Antibody variants against Fc gamma receptor IIIa

Our target was a portion of Fc gamma receptor IIIa, an immune-cell receptor for IgG. The site lay across short strands and their adjoining loops, and it mixed aromatic, aliphatic and charged side chains.

Here is the target sequence: MWQLLLPTALLLLVSAGMRTEDLPKAVVFLEPQWYRVLEKDSVTLKCQGAYSPEDNSTQWFHNESLISSQASSYFIDAATVDDSGEYRCQTNLSTLSDPVQLEVHIVPLN

We began with this antibody Fv: VH: QITLKESGPTLVKPTQTLTLTCTVSGFSLTGYSVNWIRQPPGKALEWLGVIYSSGNTDYNAAFMSRLTITKDNSKNQVVLTMNNMDPVDTATYYCARFDSDLNVEGLGYWGQGTLVTVSS VL: DIQMTQSPSSLSASVGDRVTITCKASQDILGDLAWYQQKPGKAPKLLIYDANSLDTGVPDRFSGSGYGTDFTFTISSLQPEDIATYFCQQEYSYPWTFGQGTKLEIK

Computed backbone of the complex, before any changes:
């Protein structure tokens, strides 16, 4: 039920004198929204958060480790078991998100 | 509403190539895998293969020498191509979406099927 | 390939009866078994996944049990709309394989 922060809403936050500890959490969405996917399926994680004009990068975390991508969407083209785990995102004007779980399921060849 | 629908020729001559198109609606092929399954008259269902949302494929080894599954995400189409058809390939052909979430793991949505007859 | 042997091949029962269908895998498939209902002229419909979990919207008179190689599908009180052929399917490994089906009729 979280609203996307639009660039204009970001300007309103700064105009209201909001401090960093008052910022809302970022939110991670899965697309598709399911937390279980098959190996070789694609998954997109989207970060909903507020950005400042001078810094529109996104920080992505997988199992507490920073991922090198800075885009607001993180794309997993063909999932592997190593892609399983907890994902978080953060933006310049949003605090660190709650974790989202991803589980990659394997159907072996017989 | 999620739907899948198979279309293509209903009669094929031996040795010819079958091409079936599965047109999907209500979901994106970028997010779900699609399977092809057939049912010969009066016989068990046979799994043919899967195309993943990534576009990668896995095939039943019994068919993989003559079977190709492709897709066009922008057209919402998955295409089955099967070479060198034989009368034993006469069956109803289905496309089906694999669902995998917290409370479902299976072929949750099927097309209505299309009967393909292979005869001279 | 994993063979799925289903029994009986056909069954006739009265409304209100308890119906049981079995499925045996040729090797251990853990709990990776699904049950489908197929009515005449229609595509299969998923009823049960992971051997014992009902798909959304499936009436609770349907149930499944089993693990490993031996699985059971039960209709606790047969209804007229339950006339169909029922199939098991293993999802443990490719190729996914199906039972031959059990044709269920009302007496």
């Amino acid at each position: 039920m979280w609203q996307l922060l639009l660039p204009t809403a970001l300007l309103l936050l700064v105009s209201a004198g909001m401090r960093t500890e008052d910022l809302p959490k970022a939110v991670v969405f899965l697309e598709p929204q399911w937390y279980r996917v098959l190996e070789k399926d694609s998954v997109t994680l989207k970060c909903q958060g507020a950005y400042s004009p001078e810094d529109n990068s996104t920080q992505w975390f997988h199992n507490e480790s920073l991922i090198s991508s800075q885009a607001s969407s993180y794309f997993i083209d063909a999932a592997t078991v190593d892609d399983s785990g907890e994902y978080r995102c953060q933006t310049n004007l949003s605090t660190l998100s709650d974790p989202v779980q991803l589980e990659v399921h394997i159907v072996p060849l017989n | 509403q999620i739907t899948l629908k198979e279309s293509g020729p209903t009669l094929v001559k031996p040795t010819q190539t079958l091409t079936l198109t599965c047109t999907v609606s209500g979901f994106s092929l970028t997010g779900y895998s699609v399977n092809w399954i057939r049912q010969p008259p009066g016989k068990a269902l046979e799994w043919l293969g899967v195309i993943y949302s990534s576009g990668n494929t896995d095939y039943n080894a019994a068919f993989m020498s003559r079977l190709t599954i492709t897709k066009d995400n922008s057209k919402n189409q998955v295409v089955l191509t099967m070479n060198n058809m034989d009368p034993v390939d006469t069956a109803t052909y289905y496309c089906a979406r694999f669902d995998s979430d917290l409370n479902v793991e299976g072929l949750g949505y099927w097309g209505q099927g299309t009967l393909v007859t292979v005869s001279s | 390939d994993i063979q799925m042997t289903q029994s009986p091949s056909s069954l006739s029962a009265s409304v209100g009866d308890r119906v049981t269908i079995t499925c045996k895998a040729s090797q251990d498939i853990l709990g990776d078994l699904a049950w489908y209902q197929q009515k005449p002229g229609k595509a299969p419909k998923l009823l049960i996944y992971d051997a014992n979990s009902l798909d959304t919207g499936v009436p609770d008179r349907f149930s499944g049990s089993g693990y490993g190689t031996d699985f059971t599908f039960t209709i606790s009180s047969l209804q007229p709309e339950d006339i169909a052929t029922y199939f098991c399917q293993q999802e443990y490994s490719y190729p996914w394989t199906f039972g031959q089906g059990t044709k269920l009729e009302i007496k």

All the structures and outcomes you will meet were computed, and none was checked by experiment. Numbering runs sequentially along each chain, without an antibody scheme. Antibody residues carry the label VH or VL, and unlabelled residues belong to the receptor.

In the starting model, VH faced the receptor from Pro32 to Ser42, while VL lay along Val107 to Asn110. Each design was made from, and compared with, the best one so far, which I will call the template.

1. We first followed the consequences of VH Asp58Asn with VL Tyr92Leu: predicted binding became far worse. In the template, VH Asp58 in CDR-H2 formed a salt bridge with Lys40, while VL Tyr92 in CDR-L3 only grazed Val107 and Pro108. The variant could not be placed reliably on the receptor. Asparagine has roughly the shape of aspartate without its charge, so losing the salt bridge was a plausible cause, although the mutations were not separated.

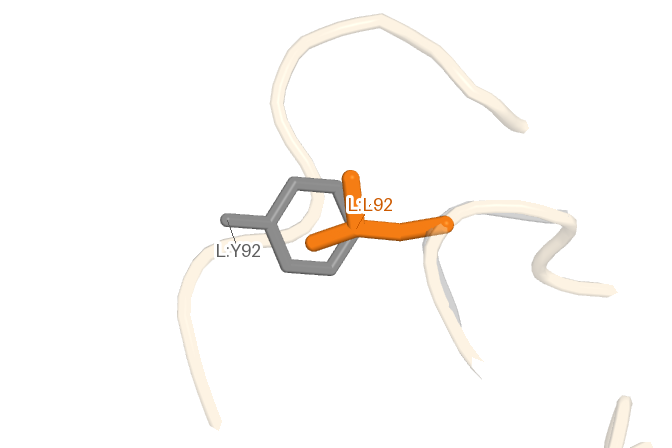
VL Tyr92Leu is laid onto the template's pose, with the old side chain gray and the new one orange; receptor residues, blue in the close-ups, are here too distant to draw. Dashes in these pictures mark polar contacts in a single prediction; some don't hold up in repeat predictions, and the text doesn't count them.

2. With VL Tyr92Phe and VL Ser93Thr, the modelled interaction was essentially undisturbed, and the template stayed. The phenylalanine brushed Val107 and Pro108 as the tyrosine had, suggesting that the hydroxyl mattered little. VL Ser93 had rested against Pro108 and Asn110, whereas threonine touched them and Val107 only lightly. Elsewhere, VH Asp58 gained contact with Leu109.

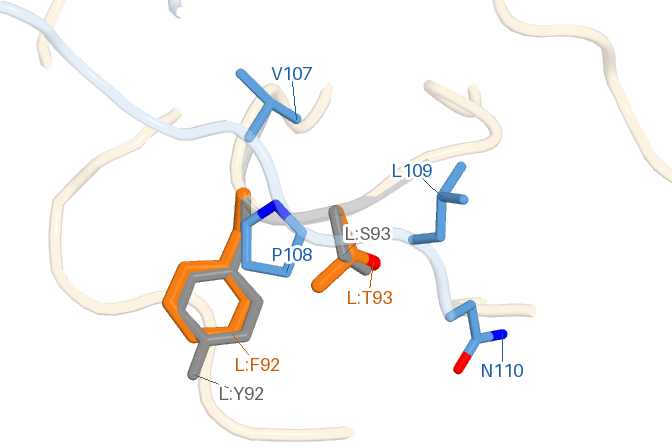
VL Tyr92Phe and VL Ser93Thr are shown with receptor residues Val107 to Asn110.

3. The antibody was next altered by VH Ser53Thr and VH Phe98Ser. Its predicted grip was greatly loosened, and no dependable pose emerged. VH Ser53 had hydrogen-bonded to Asp41 and the backbone of Ser42, and VH Phe98 in CDR-H3 had leaned on Leu38. Threonine's extra methyl group may have crowded those bonds, or removing the phenyl ring may have uncovered the leucine.

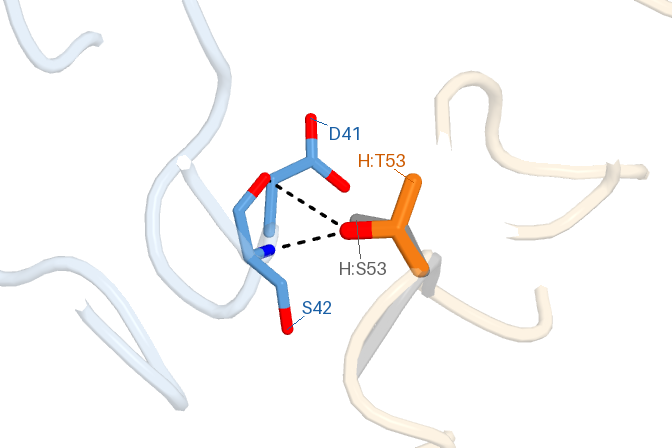
VH Ser53Thr is shown beside the receptor's Asp41 and Ser42.

4. In the presence of VH Ser53His and VH Leu102Val, computed binding appeared sharply diminished. A bulky ring replaced the serine bonded to Asp41 and Ser42, and a shorter side chain replaced the leucine lying against Tyr35. Either could have spoiled the fit, but the modelled complex was too uncertain to show new contacts.

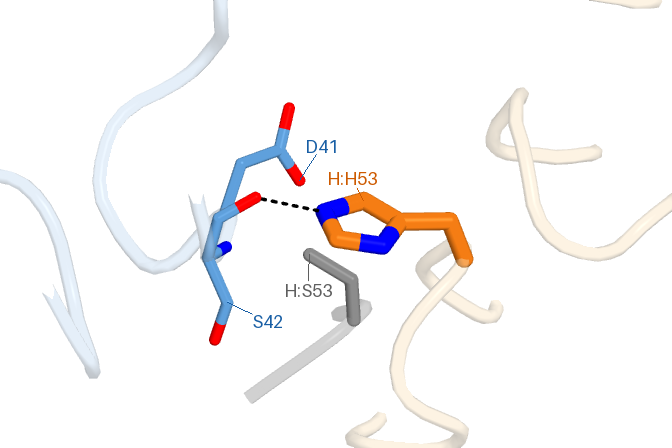
VH Ser53His is shown with the receptor's Asp41 and Ser42.

5. VL Ser93Thr, on its own, probably made no real difference to predicted binding. Where serine had packed against Pro108 and Asn110, threonine hydrogen-bonded to their backbone. Either small hydroxyl side chain seemed acceptable here, and the template kept its serine.

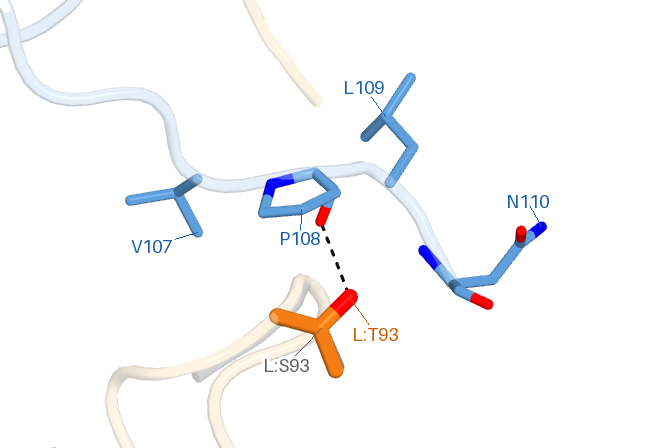
VL Ser93Thr is shown alongside receptor residues Val107 to Asn110.

6. Next came VH Ser100Gln with VL Glu91Val: predicted binding improved. VH Ser100 in CDR-H3 had scarcely reached Trp34 and Arg36, but the longer glutamine settled against Trp34. VL Glu91 had grazed Val107, and valine made no lasting contact. Better coverage of the tryptophan ring was a reasonable explanation, though the pairing left the credit unassigned. Both mutations entered the template.

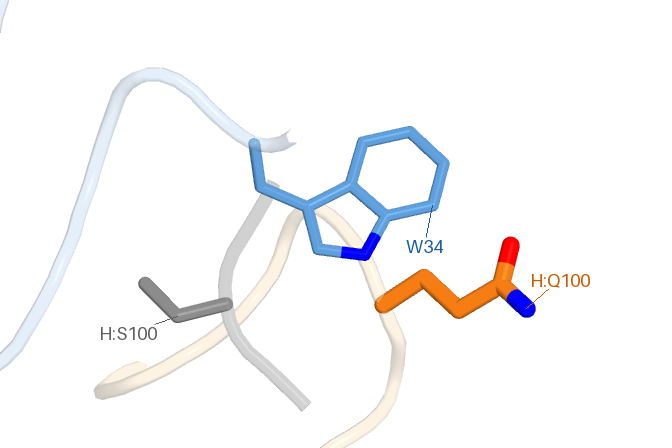
VH Ser100Gln is shown with the receptor's Trp34, the old antibody laid onto the new pose.

7. Due to VH Thr30Asn and VL Tyr94Val, the modelled interaction was severely undermined. VH position 30 skimmed Ser42 both before and after. VL Val94 kept the backbone hydrogen bonds to Pro108 and Asn110 and the contact with Leu109, but lacked the tyrosine's packing against Val107. VH Asn56 also left Lys40, and new contacts from VL Asp1 and VL Pro95 to Asn110 did not compensate. The missing aromatic ring was the likelier cause.

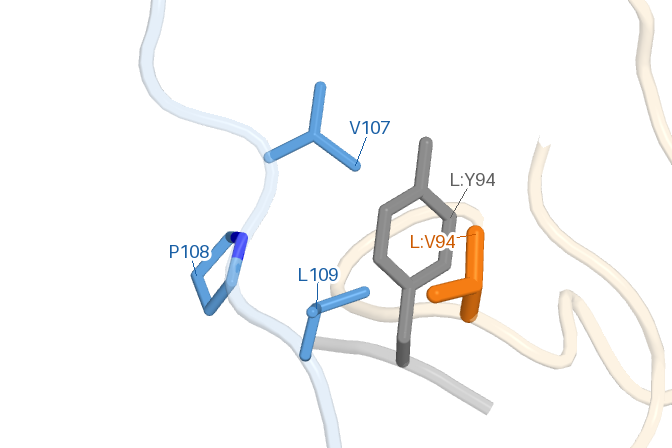
VL Tyr94Val is shown with the receptor's Val107, Pro108 and Leu109.

8. The antibody was then altered by VH Ser53Asn alone. Its predicted hold was thereby much weakened, leaving no trustworthy pose. Asparagine can form hydrogen bonds, yet it did not stand in for serine beside Asp41 and Ser42. Threonine, histidine and asparagine are all larger than serine, so a shortage of room would fit all three results.

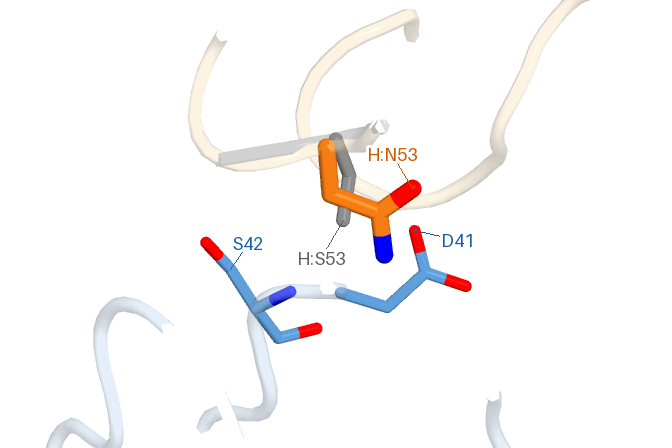
VH Ser53Asn is laid onto the template's pose near the receptor's Asp41 and Ser42.

9. With VH Ser33Thr and VL Ser93Thr present, computed binding appeared greatly reduced, and the antibody's placement became uncertain. In the template, VH Ser33 in CDR-H1 lightly touched Leu38 and Asp41, while VL Ser93 met Pro108 and hydrogen-bonded to Asn110. Because the VL mutation had been neutral on the earlier template, suspicion fell on VH Thr33, whose branched side chain may not have fitted.

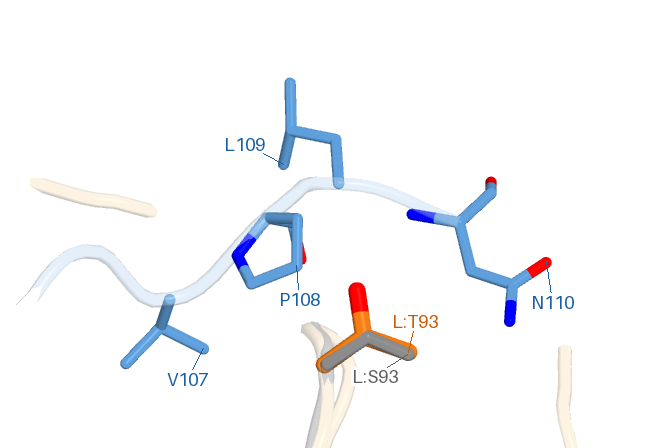
VL Ser93Thr is laid onto the template's pose beside receptor residues Val107 to Asn110.

10. VH Tyr32Glu with VH Asp58Tyr was predicted to impair binding severely. VH Tyr32 had lain against Pro32 and Trp34, hydrogen-bonding to the latter. The variant took a different pose, in which the glutamate sat near the similarly charged Asp77. Meanwhile, VH Tyr58 offered no steady contact in place of the salt bridge to Lys40. Lost packing, lost charge pairing and repulsion could each have contributed.

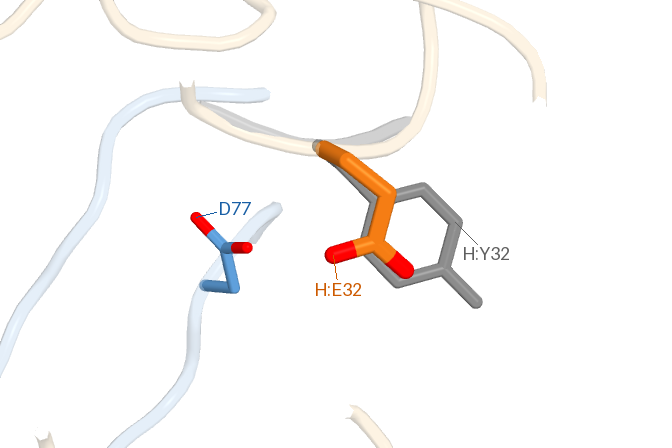
VH Tyr32Glu is shown with the receptor's Asp77, the old antibody laid onto the new pose.

11. We then came to VH Tyr52Phe with VH Asp58Thr: predicted binding worsened. VH Tyr52 had covered Leu38, Lys40 and Asp41, and phenylalanine let go of Leu38. Threonine replaced the salt bridge to Lys40 with a hydrogen bond. The pose shifted, and VL Trp96 came away from Val107. Keeping a polar link to the lysine perhaps explained why this loss was milder than in the other designs mutated at VH Asp58.

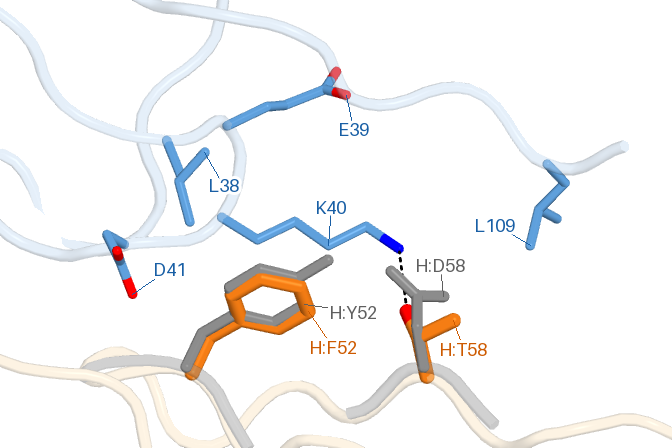
VH Tyr52Phe and VH Asp58Thr are shown with receptor residues Leu38 to Asp41 and Leu109.

12. Owing to VH Asp101Glu, the modelled interaction was reinforced, and this design became the template. Both side chains sat against Trp34, and both carried a negative charge. Glutamate's extra methylene may have allowed a more comfortable fit, but the contacts themselves did not explain the gain.

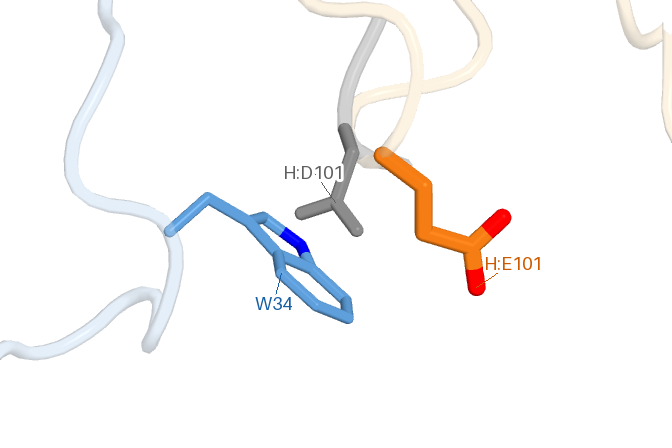
VH Asp101Glu is shown next to the receptor's Trp34.

13. The antibody was changed by VH Tyr52Asn, and its expected grip slackened drastically. The tyrosine had spread across Leu38, Lys40 and Asp41, whereas the variant yielded no credible complex. Since this mutation came alone, the loss belonged to it, presumably because a small amide could not supply the broad surface of an aromatic ring.

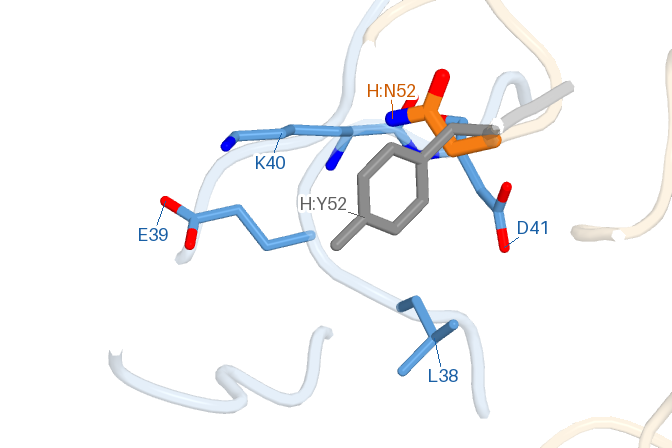
VH Tyr52Asn is laid onto the template's pose with receptor residues Leu38 to Asp41.

14. In the presence of VH Asp58Val and VH Asn103Ser, predicted binding appeared far weaker, with no reliable pose to inspect. VH Asn103 had merely brushed Arg36, while VH Asp58 had paired with Lys40, as valine could not. Every design lacking that aspartate had fared worse, which pointed to the salt bridge, though each carried a second mutation.

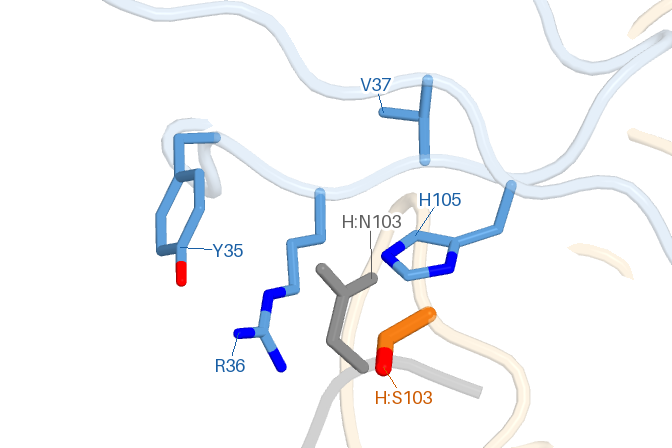
VH Asn103Ser is laid onto the template's pose among the receptor's Tyr35, Arg36, Val37 and His105.

15. VH Gly106Ala with VL Val91Glu was predicted to improve binding, and both were carried forward. The VL mutation restored the starting glutamate and gave up a faint touch on Val107. Neither new side chain steadily contacted the receptor, but the contacts of CDR-H3 changed. VH Gln100 gained a hydrogen bond to the backbone of Arg36, and VH Asn103 packed against Tyr35 and bonded to Arg36 through its own backbone, while VH Val104 left Leu38 and His105. Alanine, being less flexible than glycine, may have favored this arrangement, although neither mutation was tested alone.

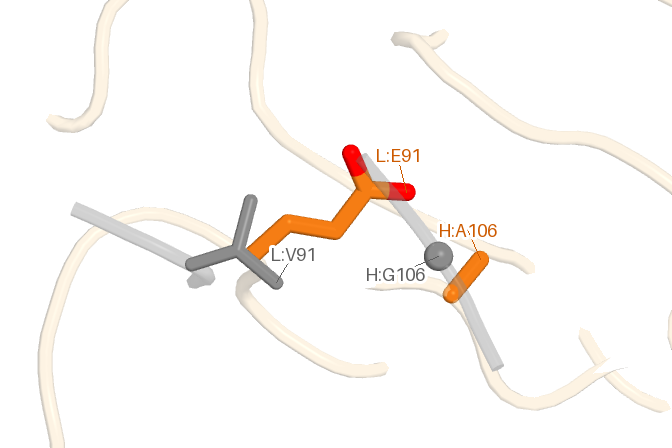
VH Gly106Ala and VL Val91Glu are shown, with no receptor residue near enough to draw.

16. Then we followed VH Asn56Leu with VH Gln100Tyr: predicted binding held about level, so the template stayed. Leucine rested on Lys40 as asparagine had. Tyrosine kept the contact with Trp34 but exchanged the bond to Arg36 for packing and hydrogen bonding with Asp41. Further hydrogen bonds appeared from VH Ser33 to Asp41 and from VH Asn103 to Tyr35, without any clear net benefit.

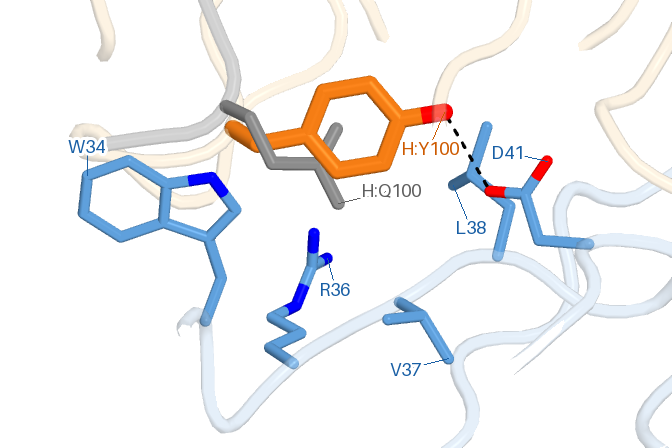
VH Gln100Tyr is shown with the receptor's Trp34, Arg36, Val37, Leu38 and Asp41.

The best overall was design 15, predicted to bind far better than the start. It differed by VH Ser100Gln, VH Asp101Glu and VH Gly106Ala, all in CDR-H3.

Here is its sequence: VH: QITLKESGPTLVKPTQTLTLTCTVSGFSLTGYSVNWIRQPPGKALEWLGVIYSSGNTDYNAAFMSRLTITKDNSKNQVVLTMNNMDPVDTATYYCARFDQELNVEALGYWGQGTLVTVSS VL: DIQMTQSPSSLSASVGDRVTITCKASQDILGDLAWYQQKPGKAPKLLIYDANSLDTGVPDRFSGSGYGTDFTFTISSLQPEDIATYFCQQEYSYPWTFGQGTKLEIK

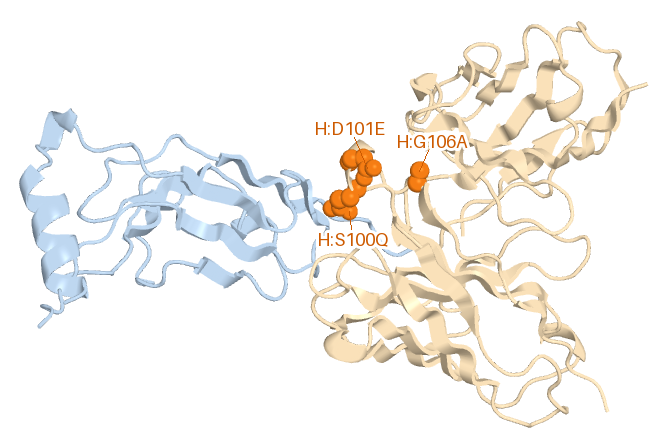
The whole final complex is shown with the receptor pale blue, the antibody pale orange and the side chains that differ from the start as orange spheres.

So what did this receptor want from a binder? In CDR-H2, the predictions favored an aromatic VH Tyr52 across Leu38, Lys40 and Asp41, and a small VH Ser53 bonded to Asp41 and Ser42. Paired mutations suggested, less firmly, an acidic VH Asp58 opposite Lys40 and aromatic rings at VH Tyr32, VH Phe98 and VL Tyr94, facing Trp34, Leu38 and Val107 respectively.

Beside Trp34, the predictions favored longer side chains, with glutamate at VH 101 and glutamine, or perhaps tyrosine, at VH 100. The best design also had alanine at VH 106, away from direct contact, and conservative changes at VL 92 and VL 93 were tolerated. What the predictions argued against was adding bulk at VH 53 and probably VH 33, shrinking the interface's aromatic side chains, putting an acid near Asp77, or leaving Lys40 without a negative partner.